# Nanobody substitutions against a Daphnia pulex C1q domain-containing protein

The target is a C1q domain-containing protein from Daphnia pulex.

Target sequence: MDLRTGKFTAPRKGVYFFSFTGLLEFPSSSSFVYLGVLLYLNGERIGRGLVDAVNTVAGQNGPLTLQSTLNLKSGDEVWVEIDAISSRVELFDDDYHYTHFTGFLLEEEIVASL

Starting nanobody, numbered sequentially like the target: QVQLVESGGGSVQPGGSLRLSCVVSGYTSSINGVGWFRQVPGKGLEWVSGILWVYGRTYYADSVKGRFTISQDNAKNTVYLQMNSLKPEDTAMYYCAASEHLTKIADEYDYWGKGTQVTVSS

Structure prediction before any mutation:
């Protein structure tokens, strides 16, 4: 399983919105199971997403989401990593259909003169 | 190497409170779970509580839910167990443990402290 998304590099200063979504498959478990993700900006952890469940049955699914609005400078790098995962928890194999990492510019830096 | 050191044990009357500390030192980047276990002499280890280190997500055994609170201070690499409304049946040696994966199963923990005694009696 690929544990890291590709890096988004901000082309210019501005306010950006990022969204990570995915679909988890849980194993049968009589305990707790979890999957956690971290949002990075230039190698620093700036956000977290976590999904957990207890007493799961095999094939049980759960959605995972992580969203953030960030003020970025040109050249800033943003990505998501999966870093906390219980045994046999998986993101669906067809990740290109269920697992997405998207980012877009909401607002450019405003110039004071016209 | 990862080392865990518990402190804060002692004697208290029923209804009292204690706060246990577990200082985690050494290389911790691979550790995601810290748990508290307890043992009464002649019995096996009982899982008490656990926390996902980076996420702060907490879990409790039914026997302590509502009375005990696990928390963390990342700046000090320390996990706490606040024990309120203590009962005689909470008397045990308390151990903190750490591993890559948080679990209720003691055998799945790689690193253990030496324990701190908690005694609840009149």
């Amino acid at each position: 399983m690929d544990l890291r998304t590709g890096k988004f590099t901000a082309p210019r200063k501005g306010v950006y919105f990022f969204s990570f979504t995915g679909l988890l498959e849980f194993p049968s478990s009589s305990s707790f199971v979890y999957l956690g993700v971290l949002l990075y900006l230039n190698g620093e952890r700036i956000g977290r997403g976590l999904v957990d469940a207890v007493n799961t049955v095999a094939g049980q699914n759960g959605p995972l989401t992580l969203q953030s609005t960030l003020n970025l400078k040109s050249g800033d790098e943003v990505w998501v990593e999966i870093d906390a995962i219980s045994s046999r928890v998986e993101l669906f194999d067809d990740d290109y259909h269920y697992t997405h990492f998207t980012g877009f510019l909401l607002e450019e830096e405003i110039v004071a003169s016209l | 190497q990862v080392q865990l050191v518990e402190s804060g044990g002692g004697s208290v009357q029923p209804g009292g409170s204690l706060r246990l500390s577990c200082v985690v030192s050494g290389y911790t980047s691979s550790i995601n779970g810290v748990g508290w276990f307890r043992q009464v002499p002649g019995k096996g280890l009982e899982w008490v509580s656990g926390i996902l280190w980076v996420y702060g997500r907490t879990y409790y055994a039914d026997s302590v839910k509502g009375r005990f609170t696990i928390s963390q201070d990342n700046a000090k690499n320390t996990v706490y167990l606040q024990m309120n409304s203590l009962k005689p049946e909470d008397t045990a040696m308390y151990y903190c443990a750490a591993s890559e994966h948080l679990t209720k199963i003691a055998d799945e923990y790689d690193y253990w402290g030496k324990g701190t005694q908690v005694t609840v009696s009149s």

All structures and binding outcomes described here are computed predictions, not measurements.

## V54S, H101K and K104T

The variant combining V54S in the nanobody's CDR2 with H101K and K104T in CDR3 is predicted to bind more tightly than the starting design. H101 hydrogen-bonds to the backbone of target I85, whereas the longer K101 lies along target I85, S86 and S87 and bonds to the S86 backbone. T104 keeps the contact with target F32 and adds S31. S54 retains a backbone hydrogen bond to target R48 but gives up the valine's packing. Broader CDR3 contact may outweigh this and the hydrogen bonds lost by binder N32 and Y55. All three substitutions are carried forward.

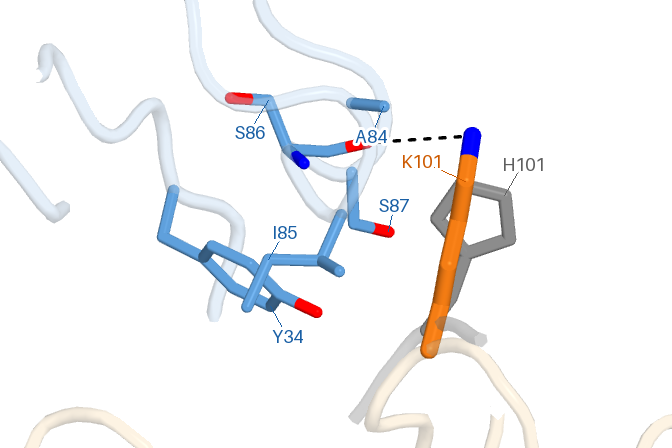
H101K beside target I85, S86 and S87, with the old side chain gray, the new one orange and target residues blue. Throughout, dashed lines are the polar contacts of just the one model drawn; some don't hold up in repeat predictions, and the text doesn't count them.

## R57W, Y59F and T104R

With R57W and Y59F in CDR2 and T104R in CDR3, the nanobody is far inferior by the score to the best design so far. It has no reliable pose, so only the old contacts offer clues. Binder R57 forms a salt bridge with target D52, and binder Y59 hydrogen-bonds to the same carboxylate. Removing both the charge and the hydroxyl plausibly strands this acid, although arginine at binder position 104 may also crowd target S31 and F32.

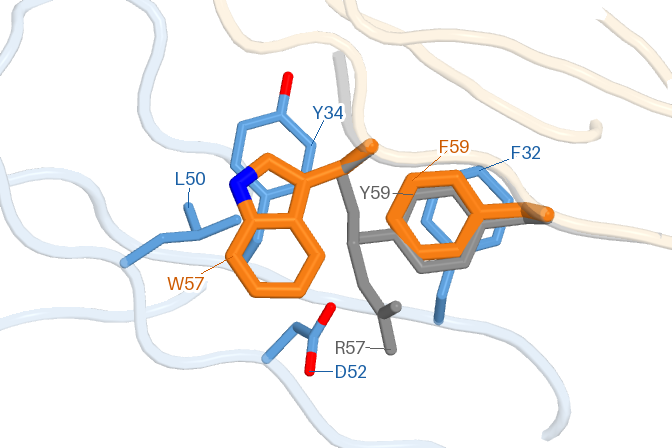
R57W and Y59F laid onto the earlier design's pose, near target F32, L50 and D52.

## Y55F, Y59T, K101F and T104D

The variant carrying Y55F, Y59T, K101F and T104D is predicted to bind much more weakly, and cannot be placed with confidence. In the best design so far, binder Y55 rests on target G36, R48, L50 and I85 and hydrogen-bonds to D83. Phenylalanine lacks its hydroxyl, while threonine at binder position 59 is probably too short to reach target F32 and D52. Both CDR3 contacts change too, so the cause remains uncertain.

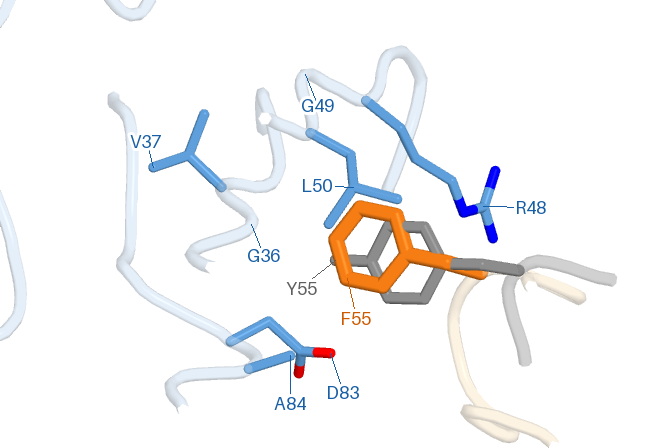
Y55F among target G36, V37, R48, L50 and D83.

## A106G and Y109F

Two CDR3 substitutions, A106G and Y109F, give a variant that is superior by the score. Neither original residue touches the target consistently. In a shifted pose, the G106 backbone hydrogen-bonds to target S87 and R88, and F109 packs against target F32. Framework W47 also gains contact with target S30, S31 and V54. Glycine may let the loop approach more closely, and phenylalanine suits a nonpolar aromatic neighbor, but their contributions cannot be separated. This becomes the best design so far.

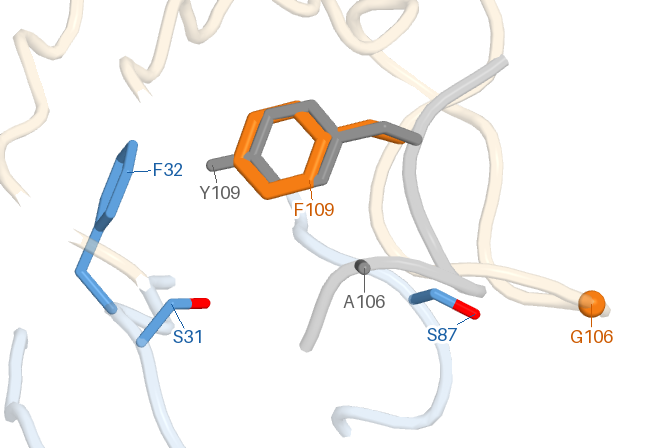
A106G and Y109F near target S31, F32 and S87, with the old binder laid onto the new pose.

## L102V and F109A

Shortening two CDR3 side chains through L102V and F109A weakens predicted binding. L102 packs against target L3 and I82, whereas valine only grazes the stretch from A84 to R88. Alanine at binder position 109 loses the contact with target F32. The pose moves, and new contacts from binder Y55, T104 and I105 apparently fail to replace the lost hydrophobic packing.

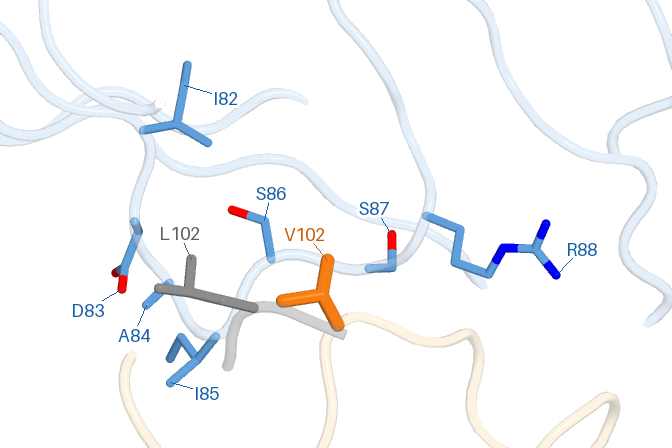
L102V beside the target stretch from I82 to R88.

## G50R, S54A and Y55F

The CDR2 substitutions G50R, S54A and Y55F leave the nanobody far inferior by the score. R50 gains a hydrogen bond to target Y34, and A54 adds packing on target L38. F55 spreads over more of the target's strands but lacks the tyrosine's bond to the V37 backbone. As the pose shifts, binder W47 loses target S30, S31 and F32. The missing hydroxyl may be responsible, as may a bulky arginine where glycine leaves room beside target F32.

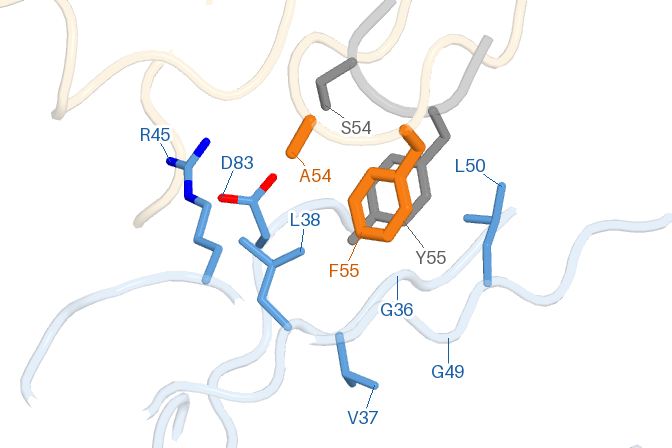
Y55F and S54A near target G36, V37, L38, L50 and D83.

## S54N, G56D and T104D

Predicted binding is essentially unchanged by S54N, G56D and T104D, and the variant is not retained. N54 keeps the bond to target R48, as expected of a main-chain interaction, and binder position 56 stays clear of the target. D104 sits near the like charge of target E90, but this potential repulsion brings no evident net penalty.

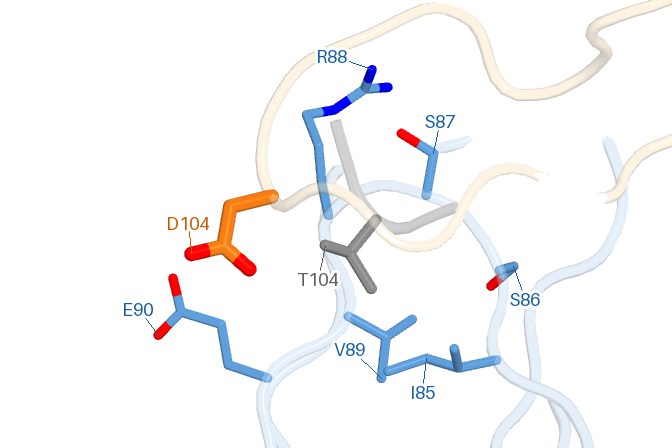
T104D near target S87, R88 and E90.

## N32V, Y55N, K101Y and F109L

Combining N32V in CDR1 with Y55N, K101Y and F109L gives a variant predicted to bind far more weakly, with no dependable pose. The substitutions remove the rings that rest on target G36, R48 and L50 (binder Y55) and on target F32 (binder F109). Valine also cannot reproduce the side-chain bond from binder N32 to target Y34. Lost aromatic packing is a reasonable explanation, though no substitution is isolated.

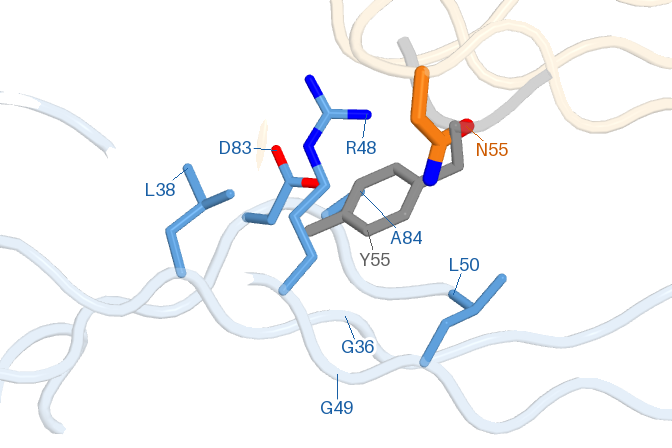
Y55N near target G36, R48, L50 and D83.

## G35K and S54A

The G35K and S54A variant is about level by the score and is set aside. In CDR1, K35 reaches target S31 and F32 with packing and hydrogen bonds that glycine does not make. Meanwhile, A54 only brushes target R48, and binder S99, L102 and E108 each lose a contact. The gains and losses may simply cancel.

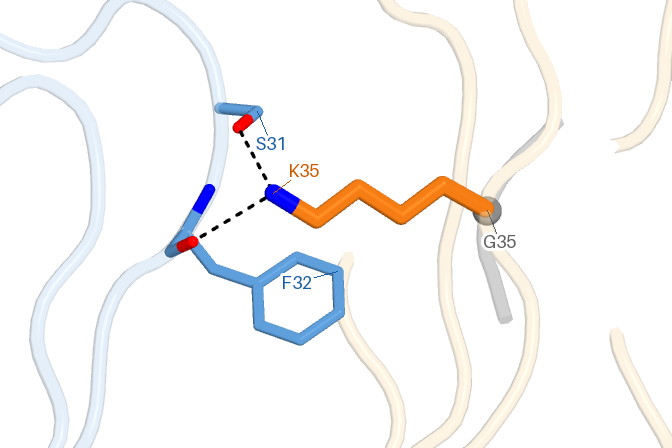
G35K beside target S31 and F32.

## S54I, L102I, I105F and F109L

A variant with S54I, L102I, I105F and F109L is predicted to bind much more weakly. I54 loses the backbone bond to target R48, I102 no longer reaches target L3 and I82, and L109 leaves target F32. F105 gains a backbone bond to target S87, but binder G106 loses its own. All the new side chains are hydrophobic, which suggests that shape and reach matter here beyond nonpolar character.

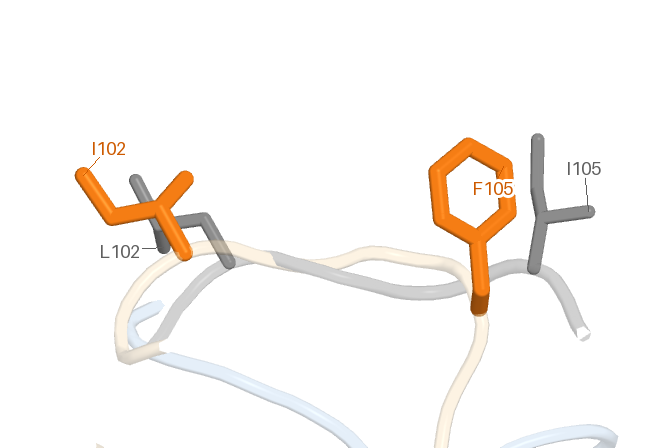
L102I and I105F, with the old binder laid onto the new pose and no target residue close enough to be drawn.

## E100S, T103G and T104D

The CDR3 substitutions E100S, T103G and T104D make no appreciable difference by the score, and are not kept. Binder positions 100 and 103 only skim the target around I85 before and after. D104 gains a backbone bond to target S87, while binder L102 loses target I82. These three side chains appear to contribute little in this pose.

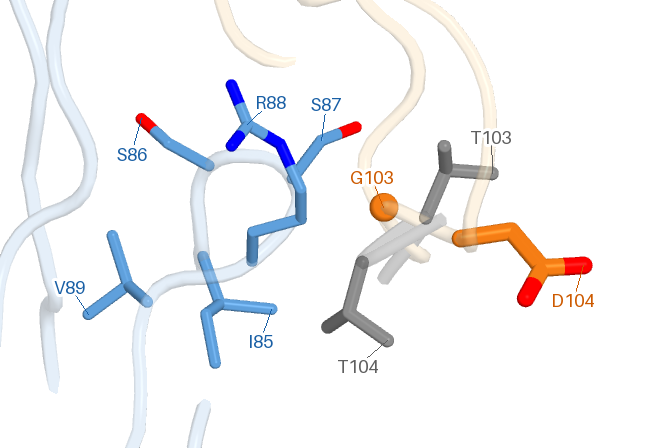
T103G and T104D along target I85, S86, S87 and R88.

## S99I and T103G

With S99I and T103G, the nanobody is predicted to bind about as tightly as the best design so far, which stays in place. Isoleucine forfeits the serine's hydrogen bond to target Y34, and G103 makes no lasting contact. Binder L52, K101 and L102 also lose interactions. The contacts do not explain why these losses cost so little.

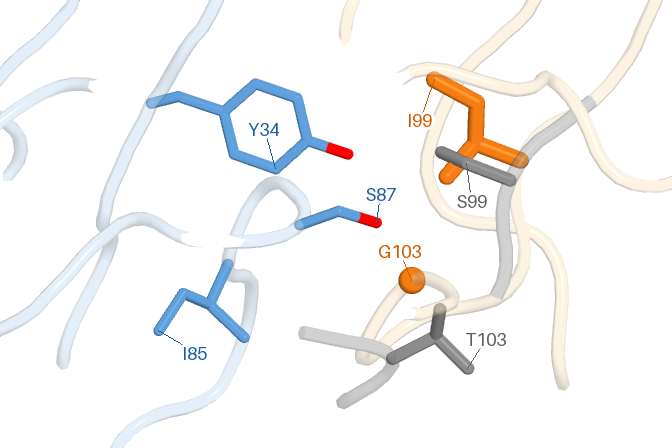
T103G and S99I near target Y34, I85 and S87.

## I51W, R57H, G106D and D107S

The variant bearing I51W, R57H, G106D and D107S is inferior by the score. H57 still packs on target L50, but its link to target D52 changes from a salt bridge to a hydrogen bond. D106 forms a salt bridge with target R88 and a hydrogen bond to S87 in place of the glycine's backbone bonds. Binder positions 51 and 107 remain marginal. The new ion pair may not repay the loss of the old one or of glycine's flexibility.

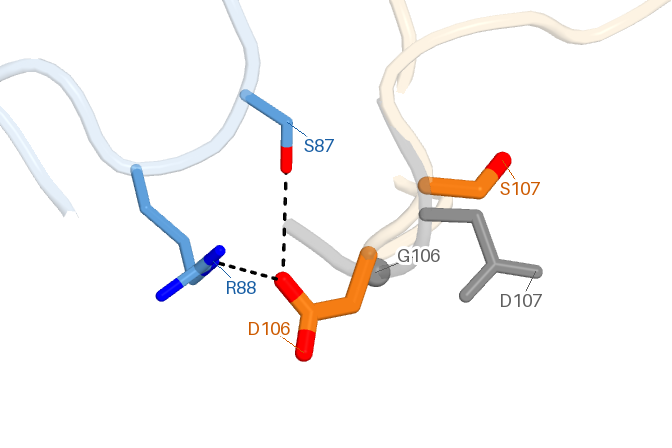
G106D and D107S beside target S87 and R88.

## K101W, T103F and E108H

Introducing K101W, T103F and E108H into CDR3 yields weaker predicted binding. F103 packs on target F32 and Y34 and makes main-chain bonds with I85 and S87. However, W101 loses the lysine's main-chain bond with target I85, and H108 loses the glutamate's hydrogen bonds to target S29 and S31. The added bulk may disturb the loop's polar contacts more than its packing helps.

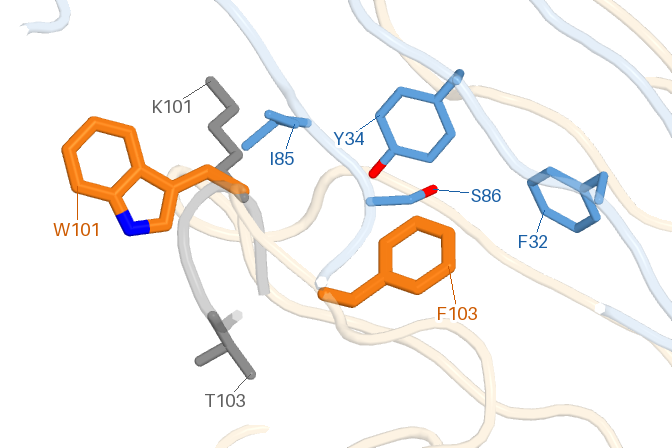
T103F and K101W near target F32, Y34, I85 and S86, with the old binder laid onto the new pose.

## G50D, S99V, T103S and D107E

The combination of G50D, S99V, T103S and D107E is far inferior by the score, and no credible pose emerges. Of the original residues, only S99 makes a firm contact, with target Y34, and the S99I variant tolerates its loss. Suspicion therefore falls on G50D, which may force a charge into the space beside target F32, though this is unproven.

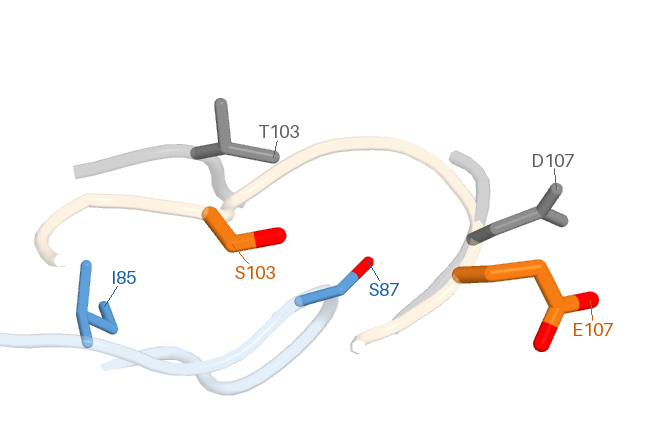
T103S and D107E near target I85 and S87.

## E100F and E108N

The E100F and E108N variant is predicted to bind more weakly. F100 finds no stable partner, and the shorter, neutral N108 drops the bonds to target S29 and S31, merely grazing R88. Binder N32 gains contact with target I85, but binder Y55, S99 and L102 each lose an interaction. As with E108H, the result is consistent with a carboxylate suiting this serine-rich target loop.

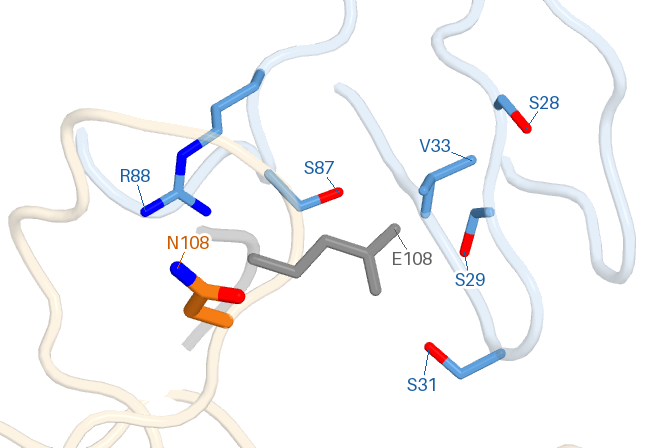
E108N near target S29, S31 and R88.

## N32I, W53R, K101H and I105D

With N32I, W53R, K101H and I105D, the nanobody is predicted to bind more tightly than the best design so far. Histidine, restored at binder position 101, keeps the main-chain bond with target I85 and now also packs on target D83, hydrogen-bonding to its side chain and backbone. I32 preserves packing on target Y34 and A84 without the asparagine's hydrogen bond. Binder Y55 trades its bond to target V37 for contact with D83, while R53 and D105 make little or no contact. Fuller engagement of target D83 is a plausible cause, though no substitution is tested alone. All four are kept.

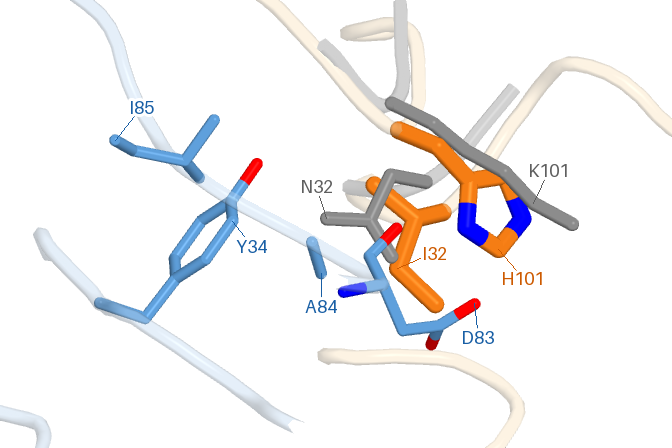
K101H and N32I near target Y34, D83, A84 and I85.

## The resulting design and what the target favors

This last variant is the best overall and is far superior to the starting design by the score, although its modelled interface is only moderately confident. It differs from the start by N32I, W53R, V54S, K104T, I105D, A106G and Y109F.

Final sequence: QVQLVESGGGSVQPGGSLRLSCVVSGYTSSIIGVGWFRQVPGKGLEWVSGILRSYGRTYYADSVKGRFTISQDNAKNTVYLQMNSLKPEDTAMYYCAASEHLTTDGDEFDYWGKGTQVTVSS

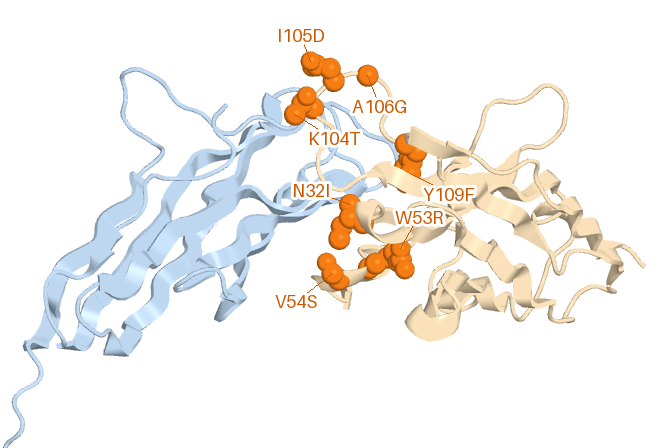
The whole final complex, with the target pale blue, the binder pale orange and side chains that differ from the start as orange spheres.

The predictions favor nonpolar packing on the target's exposed strands. Binder W47, Y59 and F109 gather around target F32, while binder I32 and L52 cover target Y34. They also favor polar partners for two target acids: binder R57 and Y59 for D52, and binder Y55 and H101 for D83. Tyrosine suits positions 55 and 59, probably because it supplies both a ring and a hydroxyl.

In CDR3, the preferred arrangement has binder H101, T103 and G106 making main-chain bonds with target I85 and S87, L102 packing on I85, and E108 bonding to target S29 and S31. Binder positions 54, 56, 99, 100, 103 and 104 accept some variation.

The predictions argue against placing a charged residue at binder position 50, putting a ring larger than histidine at 101, or replacing Y55, R57, Y59, L102, E108 or F109. Each of these preferences is inferred from substitutions made in combination.